# Changing a nanobody against RelE

The surface we are looking at combines a strand near the start of the target chain with the helical stretches that follow it. It belongs to a RelE protein from unclassified Candidatus Peregrinibacteria, and the binder covering it is a nanobody. Nothing here is measured in a lab: the structures and the effect of each change come from computer prediction.

Target sequence: MYKIIILKHAQKEASTLPQKDQKRISVAITSLATDPFRGKQMHGDYKGVWTIRVWPYRIMYRIEKEMVTVIVLRVGHRKDVYR

Starting nanobody: QVQLVESGGGLVQAGGSLRLSCAASGRIFSTNNMGWFRQAQGKEREFVATINLIGSVAYYTNSVKGRFTISRDDATNTVYLQMNSLKPEDTAIYYCAAARGLIIGPRPRPEDYAYWGQGTQVTVSS

Structure prediction before any mutation:
Amino acid sequence: MYKIIILKHAQKEASTLPQKDQKRISVAITSLATDPFRGKQMHGDYKGVWTIRVWPYRIMYRIEKEMVTVIVLRVGHRKDVYR
Amino acid sequence: QVQLVESGGGLVQAGGSLRLSCAASGRIFSTNNMGWFRQAQGKEREFVATINLIGSVAYYTNSVKGRFTISRDDATNTVYLQMNSLKPEDTAIYYCAAARGLIIGPRPRPEDYAYWGQGTQVTVSS
């Protein structure tokens, strides 16, 4: 079972969403504790980053296997989570 | 310095209700998932309820589902545990806790929590 750490930036991004969408985001993030590999692995400039979709939003995260930890990096619309 | 303070415990008849309160510092309240644990005499501390900071989504241990409700009030930095239909097996010291960082998991363990209140006794008489 993975521990989940949400970076302050990601927490702030999530807090700007409508309450019903925050609930959907929270449930999706929690699901990563049991299966963090259910997401899509990113490539290129985002190598090592994973994403799951909670339409119209995306959650970007990293899996630290040795620490058994998921680190949530970003939450928001695709255009807003792009670096 | 005391950062989490529980209140609302007491003696109640089986079938009765109590509402526990946990006042937290603004920093702890706004940056951590909050939860309730309990410890009956001679037993290990066990998870009761947690409420996620994002979306205020609540999770409960099976034995309290449908009877207990966790909630948060951002205006007062307070977490509540509404306990209805109380049973003698609910008798315990109830602890408010804040997770280390924003740890979210379906089976929270005491080891995952960095901040603890001193506890409040709940006693349910038969």
């Amino acid at each position: 079972m993975y521990k989940i750490i949400i970076l302050k930036h990601a927490q702030k991004e999530a807090s700007t969403l409508p309450q019903k969408d925050q609930k959907r985001i929270s449930v999706a993030i929690t699901s990563l504790a049991t299966d963090p590999f259910r997401g899509k692995q990113m490539h290129g400039d985002y190598k090592g980053v994973w994403t799951i979709r909670v339409w119209p939003y995306r959650i970007m995260y990293r899996i630290e296997k040795e620490m058994v930890t998921v680190i949530v990096l970003r939450v928001g619309h695709r255009k807003d989570v792009y670096r | 310095q005391v950062q989490l303070v529980e209140s609302g415990g007491g003696l109640v008849q089986a079938g009765g209700s109590l509402r526990l309160s946990c006042a937290a510092s603004g920093r702890i309240f706004s940056t951590n998932n909050m939860g309730w644990f309990r410890q009956a005499q001679g037993k290990e501390r066990e998870f009761v309820a947690t409420i996620n900071l994002i979306g205020s989504v609540a999770y409960y241990t099976n034995s309290v589902k449908g009877r207990f409700t966790i909630s948060r009030d951002d205006a007062t930095n307070t977490v509540y545990l509404q306990m209805n239909s109380l049973k003698p097996e609910d008798t315990a010291i109830y602890y408010c806790a804040a997770a280390r960082g924003l740890i979210i998991g379906p089976r929270p363990r005491p080891e995952d929590y960095a901040y603890w209140g001193q506890g409040t006794q709940v006693t349910v008489s038969s």

Numbering is sequential along each chain, with no antibody scheme. At the outset, the binder's CDR2 loop lies against the helices and its CDR3 loop reaches the strand. Every change is in the binder, and each variant is compared with the parent, the best design so far.

## I103M

Binder Ile103 makes a backbone-to-backbone hydrogen bond with target Ile4. Methionine is predicted to be deleterious, and the model cannot place the binder reliably. Losing a branched side chain may loosen this stretch of backbone, at least in the starting loop.

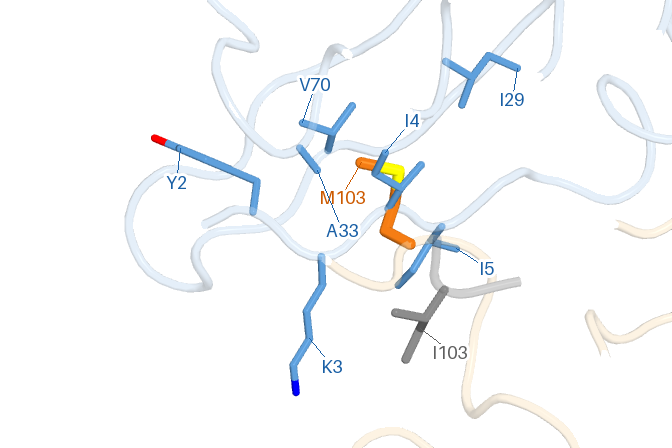
I103M laid onto the parent's pose near target Lys3, Ile4 and Ile5, with the old side chain gray, the new one orange and target residues blue. Only one of the repeated predictions is pictured each time, with dashes for its possible hydrogen bonds; the description keeps to bonds found in a majority of the models.

## S56G + I104P + P106H

Ser56 grazes target Gln19, Ile104 rests against target Ile4 and Thr30, and Pro106 against target Met1. We expect this trio to reduce affinity. No dependable complex emerges; moving a proline may distort CDR3, though the changes cannot be separated.

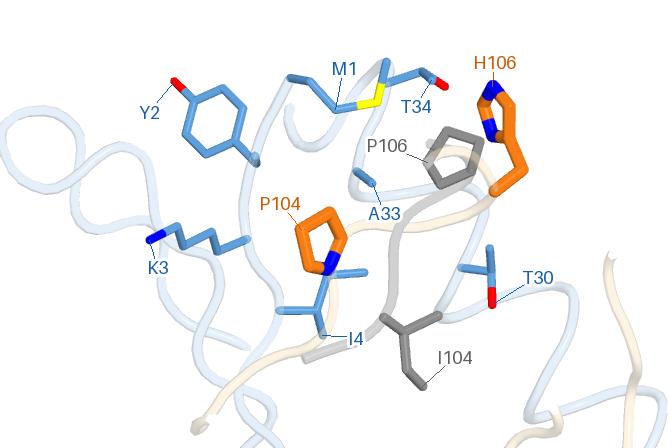
I104P and P106H laid onto the parent's pose near target Met1, Ile4 and Thr30.

## I104Y

Now Ile104 changes alone, from its place against target Ile4 and Thr30. The prediction for tyrosine is deleterious. The binding mode becomes uncertain, perhaps because the ring does not fit with these particular neighbors.

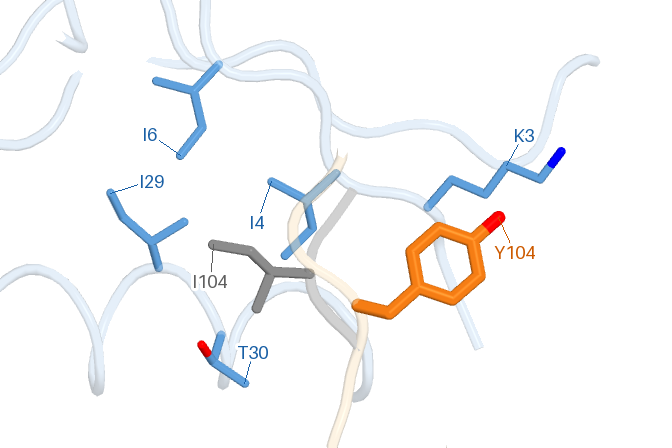
I104Y near target Ile4, Ile6, Ile29 and Thr30.

## S30N + V57S + D112Q

The backbone of Ser30 hydrogen-bonds to target Gln11, Val57 leans on target Lys23, Ser26 and Val27, and Asp112 forms a salt bridge with target Lys3. Changing them is expected to reduce affinity. No reliable pose is found, plausibly because nonpolar bulk and a complementary charge go together.

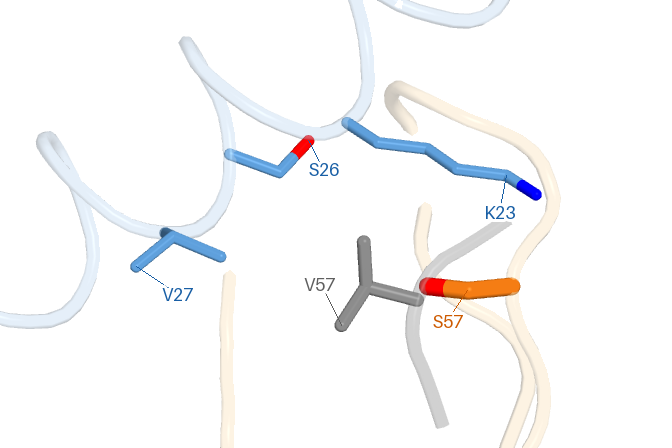
V57S near target Lys23, Ser26 and Val27.

## N52T + L102S + I104Y

Asn52 hydrogen-bonds to target Ser26 and Thr30, Leu102 sits against target Ile6 and Gln11, and Ile104 against target Ile4 and Thr30. This combination is predicted to be beneficial and becomes the parent.

Thr52 keeps the bond to target Ser26, while binder Tyr59 now bonds to Thr30. Ser102 stays against target Ile6 and hydrogen-bonds to Gln11. Tyr104 spreads over target Ile4, Ile6, Ser26 and Ile29, although binder Ile103 loses its backbone bond. So the tyrosine that fares worse alone works in company, possibly because the smaller Ser102 makes room.

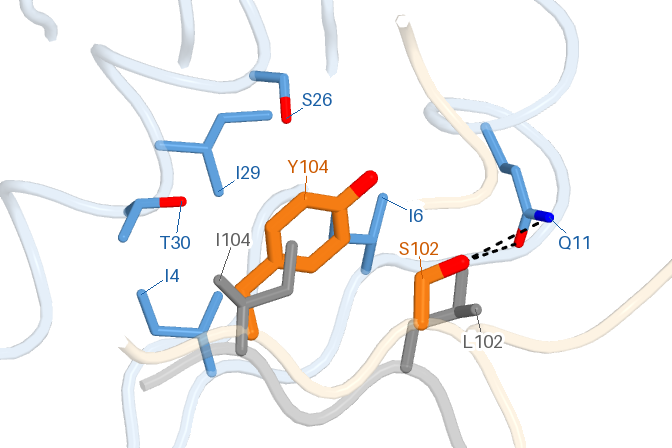
I104Y and L102S near target Ile4, Ile6, Gln11, Ser26 and Ile29.

## T31D

Thr31, in CDR1, only brushes target Gln11. Aspartate is expected to enhance affinity, so we carry it forward. It lies loosely near target Lys8 and Gln11, and attraction to the lysine may help, but no salt bridge appears. Elsewhere, binder Val57 gains contact with target Val27, and binder Tyr104 loses Ile29.

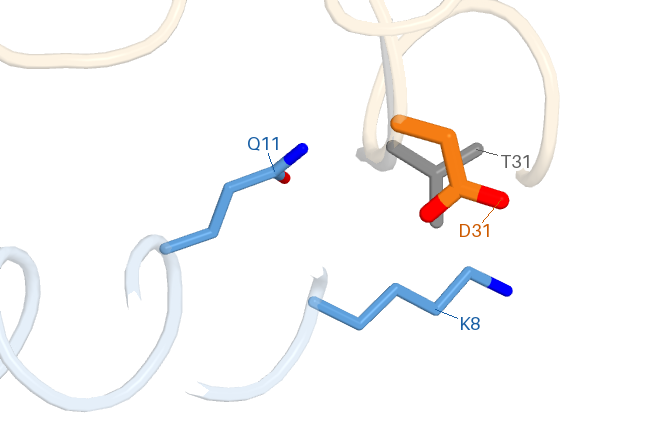
T31D near target Lys8 and Gln11.

## I54A + S56Y + G105S

Ile54 nestles among target Ile6, Ala14, Gln22 and Ser26, with a backbone bond to Ser26. Ser56 skims target Gln19 and Lys23, and Gly105 skims Met1, Thr30 and Ala33. The variant is predicted to be strongly deleterious, and its placement is unreliable. Shrinking the well-packed isoleucine is a likely contributor.

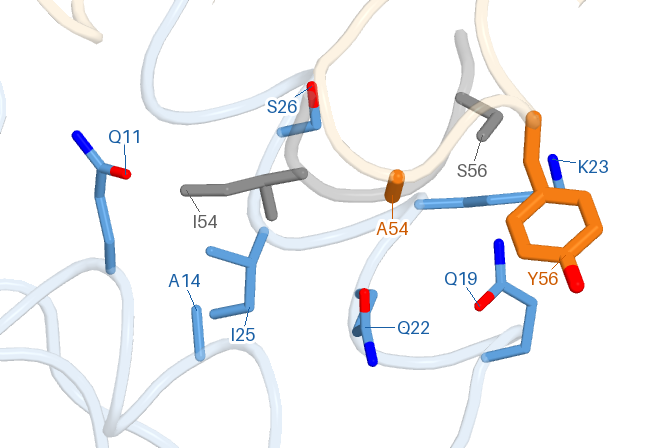
I54A and S56Y laid onto the parent's pose near target Ala14, Gln19, Gln22 and Ser26.

## L53V

In this parent, Leu53 makes only glancing contact with target Gln11. Valine is predicted to be neutral and is not kept. Both it and binder Ile54 now press against Gln11, evidently without much benefit.

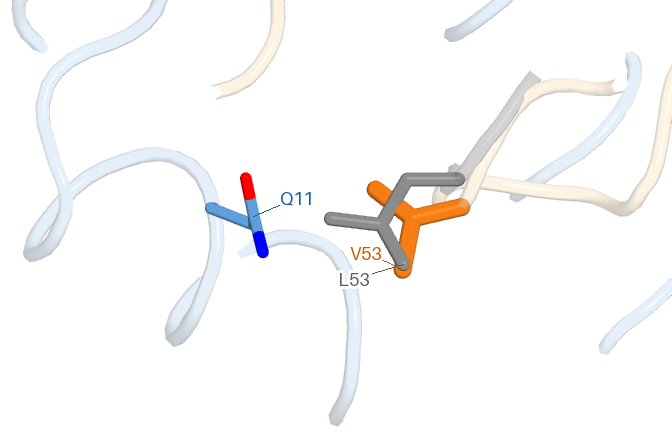
L53V beside target Gln11.

## D31N

Asp31 sits loosely by target Lys8 and Gln11. Swapping acid for amide is expected to leave affinity about the same, so aspartate stays. Asn31 hydrogen-bonds to Lys8, suggesting that a polar partner serves here even without a charge.

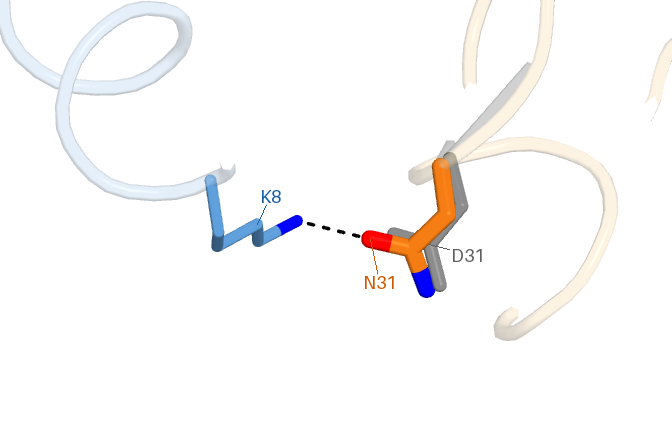
D31N beside target Lys8.

## L53V + S56G + G101E

These positions touch the target lightly: Leu53 at target Gln11, Ser56 at Gln19 and Lys23, and Gly101 at Ile5, Ile6 and Gln11. Together the changes are expected to enhance affinity, giving us a new parent.

Binder Val53 and Ile54 settle against target Gln11, which also bonds to the backbone of binder Asp31, and binder Tyr104 regains target Ile29. Gly56 remains peripheral. Glu101 just reaches target Lys8, where opposite charges could help. L53V alone is neutral, so the gain probably needs at least one of its companions.

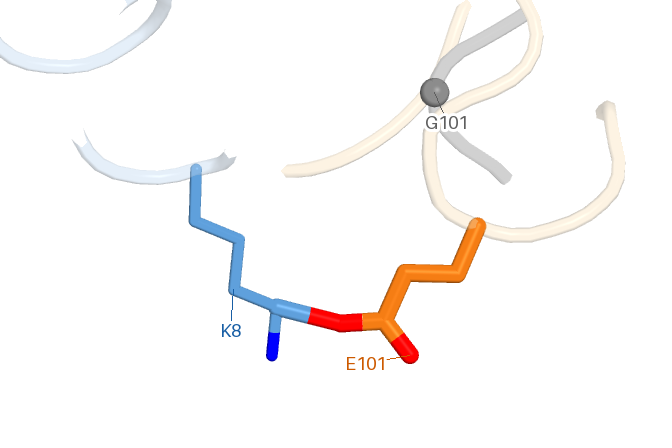
G101E beside target Lys8, with the old binder laid onto the new pose.

## I54R

Ile54 now fits among target Gln11, Ala14, Gln22 and Ser26. Arginine is expected to reduce affinity sharply. The model finds no convincing arrangement, probably because a long, charged side chain suits this snug site poorly.

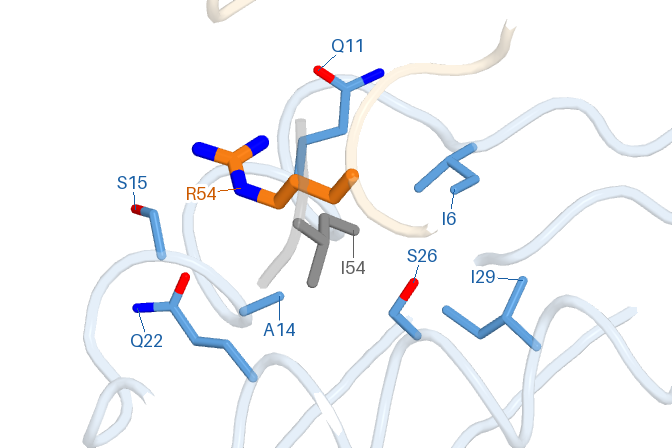
I54R among target Ile6, Gln11, Ala14, Gln22 and Ser26.

## V53T + G55P + E101Y

Val53 rests on target Gln11, the Gly55 backbone bonds to target Gln19, Gln22 and Lys23, and Glu101 grazes target Lys8. Here the prediction is strongly deleterious, with no trustworthy pose. Proline is a reasonable suspect, since it restricts the backbone and removes its amide hydrogen.

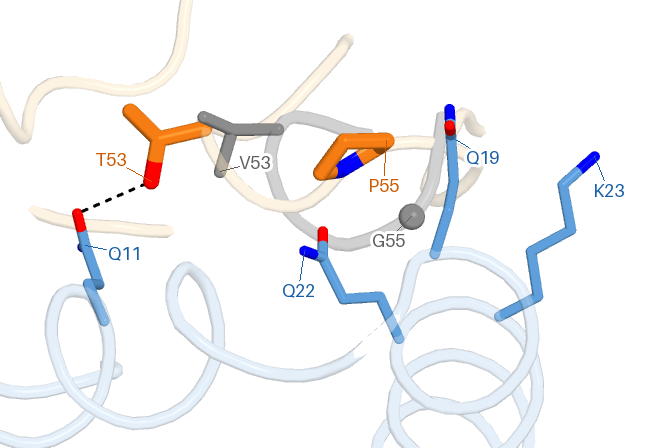
G55P and V53T near target Gln11, Gln19, Gln22 and Lys23.

## I54S

We return to Ile54, in its hollow between target Gln11, Ala14, Gln22 and Ser26. Serine is predicted to be highly deleterious, leaving the complex unresolved. Taken with arginine and the alanine-containing variant, this suggests the site needs a nonpolar side chain big enough to fill it.

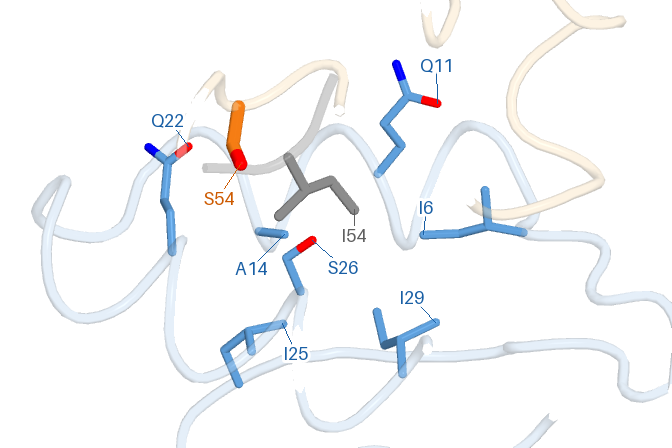
I54S laid onto the parent's pose near target Ile6, Ala14, Gln22 and Ser26.

## S30R + I103M + R107S

Ser30 lightly touches target Gln11, Ile103 does the same with target Ile4, and Arg107 has no lasting contact. The set is predicted to be beneficial and becomes the parent.

Arg30 still only brushes target Gln11, Met103 skims target Lys3, Ile4 and Ile5, and Ser107 stays clear, so the contacts do not explain the gain. Notice that methionine, unfavorable in the starting loop, is accommodated now that this position no longer supplies a backbone bond.

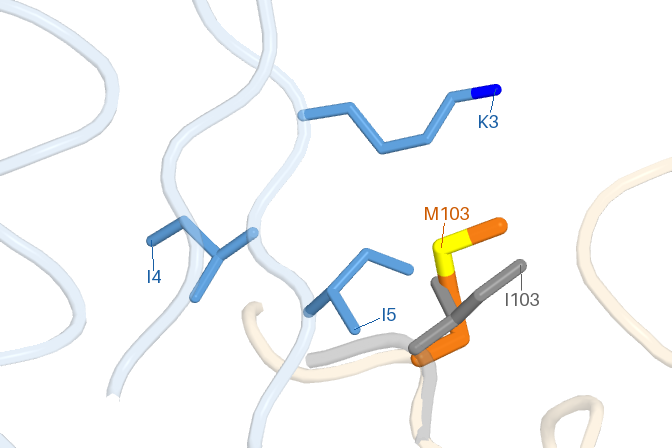
I103M along target Lys3, Ile4 and Ile5.

## V53R

Val53 has only marginal contact with target Gln11 in this parent. Arginine is predicted to be neutral, and we keep valine.

Arg53 lies against Gln11 and hydrogen-bonds to it. The backbones of binder Arg30, Gly56 and Ser102 gain bonds to target Gln11, Lys23 and Ile4, respectively. However, binder Asp31 loses its bond to Gln11, and binder Ile54 and Gly55 lose their hold on target Gln22. Gains and losses appear to cancel.

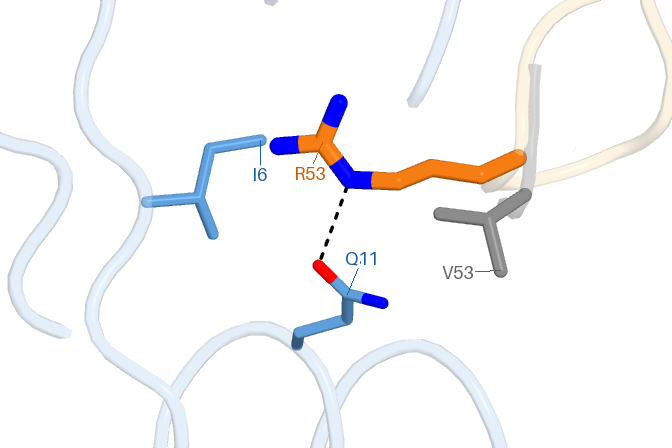
V53R near target Ile6 and Gln11.

## R30H

Arg30 just grazes target Gln11. With histidine we expect essentially unchanged affinity, and the parent stands. The contact remains faint, so this side chain probably matters little.

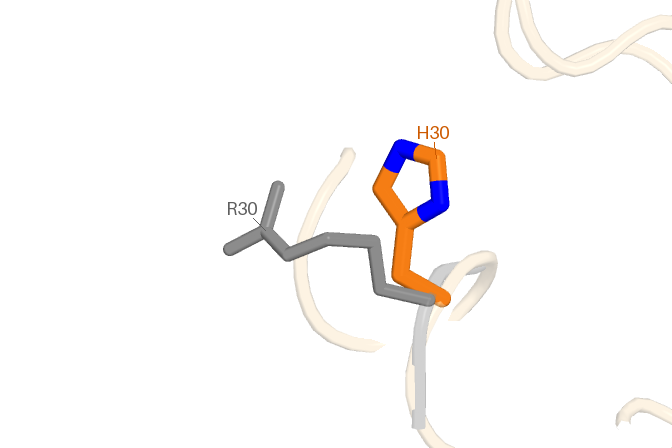
R30H, with no target residue close enough to be drawn.

## G55N + Y59I + Y104R

Gly55 bonds through its backbone to target Gln19, Gln22 and Lys23, and Tyr59 covers target Thr30. Tyr104 lies on target Ile4, Ile6 and Ile29, hydrogen-bonds to Ser26 and pairs its backbone with Ile4. Replacing them is expected to reduce affinity greatly. No credible pose remains; putting a charge on the isoleucine patch is one likely cost among several.

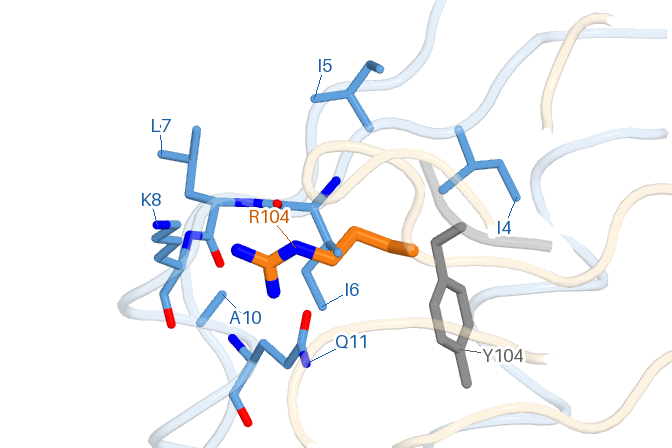
Y104R laid onto the parent's pose near target Ile4, Ile6 and Gln11.

## T52H + V57L + M103I

Thr52 hydrogen-bonds to target Ser26, Val57 sits against target Lys23 and Val27, and Met103 skims the target strand. This variant is predicted to be strongly deleterious.

His52 loses the hydrogen bond and only brushes target Ser26 and Thr30. Leu57 adds contact with Ser26, while Ile103 skims the strand as before. Binder Val53 and Pro106 gain packing on target Gln11 and Ala33. The lost bond and crowding near Ser26 may outweigh these additions.

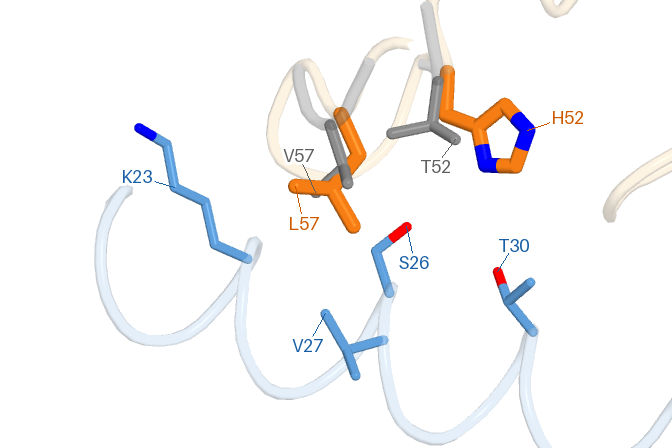
V57L and T52H near target Lys23, Ser26, Val27 and Thr30.

## G55K + Y59T + G105S

Gly55 makes its backbone bonds to target Gln19, Gln22 and Lys23, while Tyr59 rests on target Thr30 and Gly105 grazes it. A large reduction in affinity is expected, and the binder has no well-defined position. A side chain at 55 may disrupt the close approach to the helix, though the other changes could share responsibility.

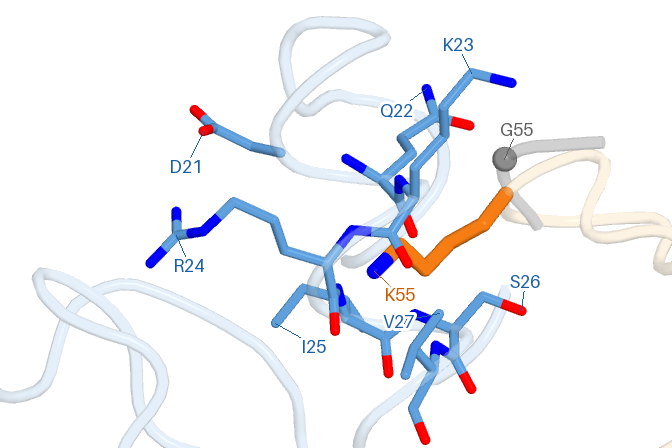
G55K laid onto the parent's pose near target Gln22, Lys23 and Ser26.

## What the target wants

The best design overall is the parent established by S30R + I103M + R107S. It also carries T31D, N52T, L53V, S56G, G101E, L102S and I104Y. Its interface is modelled with confidence, and its predicted affinity is far above that of the start.

Final nanobody: QVQLVESGGGLVQAGGSLRLSCAASGRIFRDNNMGWFRQAQGKEREFVATITVIGGVAYYTNSVKGRFTISRDDATNTVYLQMNSLKPEDTAIYYCAAARESMYGPSPRPEDYAYWGQGTQVTVSS

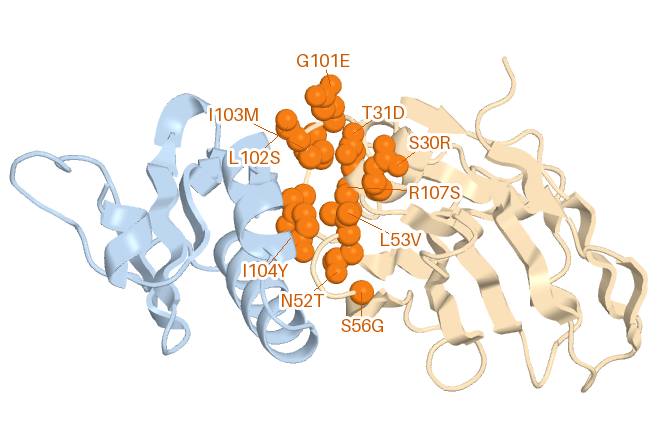
The whole final complex, with the target pale blue, the binder pale orange and side chains that differ from the start as orange spheres.

Against the target's helices, the predictions favor a close-fitting CDR2. Binder Ile54 fills the hollow around target Ala14 with nonpolar bulk, Gly55 offers its backbone to target Gln19, Gln22 and Lys23, and the small, polar Thr52 bonds to target Ser26. Binder Val57 and Tyr59 cover target Val27 and Thr30.

Along the strand, they favor aromatic Tyr104 on target Ile4, Ile6 and Ile29, provided Ser102 and Thr52 come with it. In the final model, binder Ser102 and Tyr104 pair their backbones with target Ile6 and Ile4, binder Glu101 forms a salt bridge with target Lys8, and the binder Asp31 backbone bonds to target Gln11. Position 31 suits aspartate or asparagine, and positions 30 and 53 tolerate some variety.

The predictions argue most clearly against a charged or small polar residue at binder position 54. They also discourage replacing Gly55 or Tyr59, enlarging Thr52 and Val57 together, or putting proline or arginine at 104, although that evidence comes only from combined changes.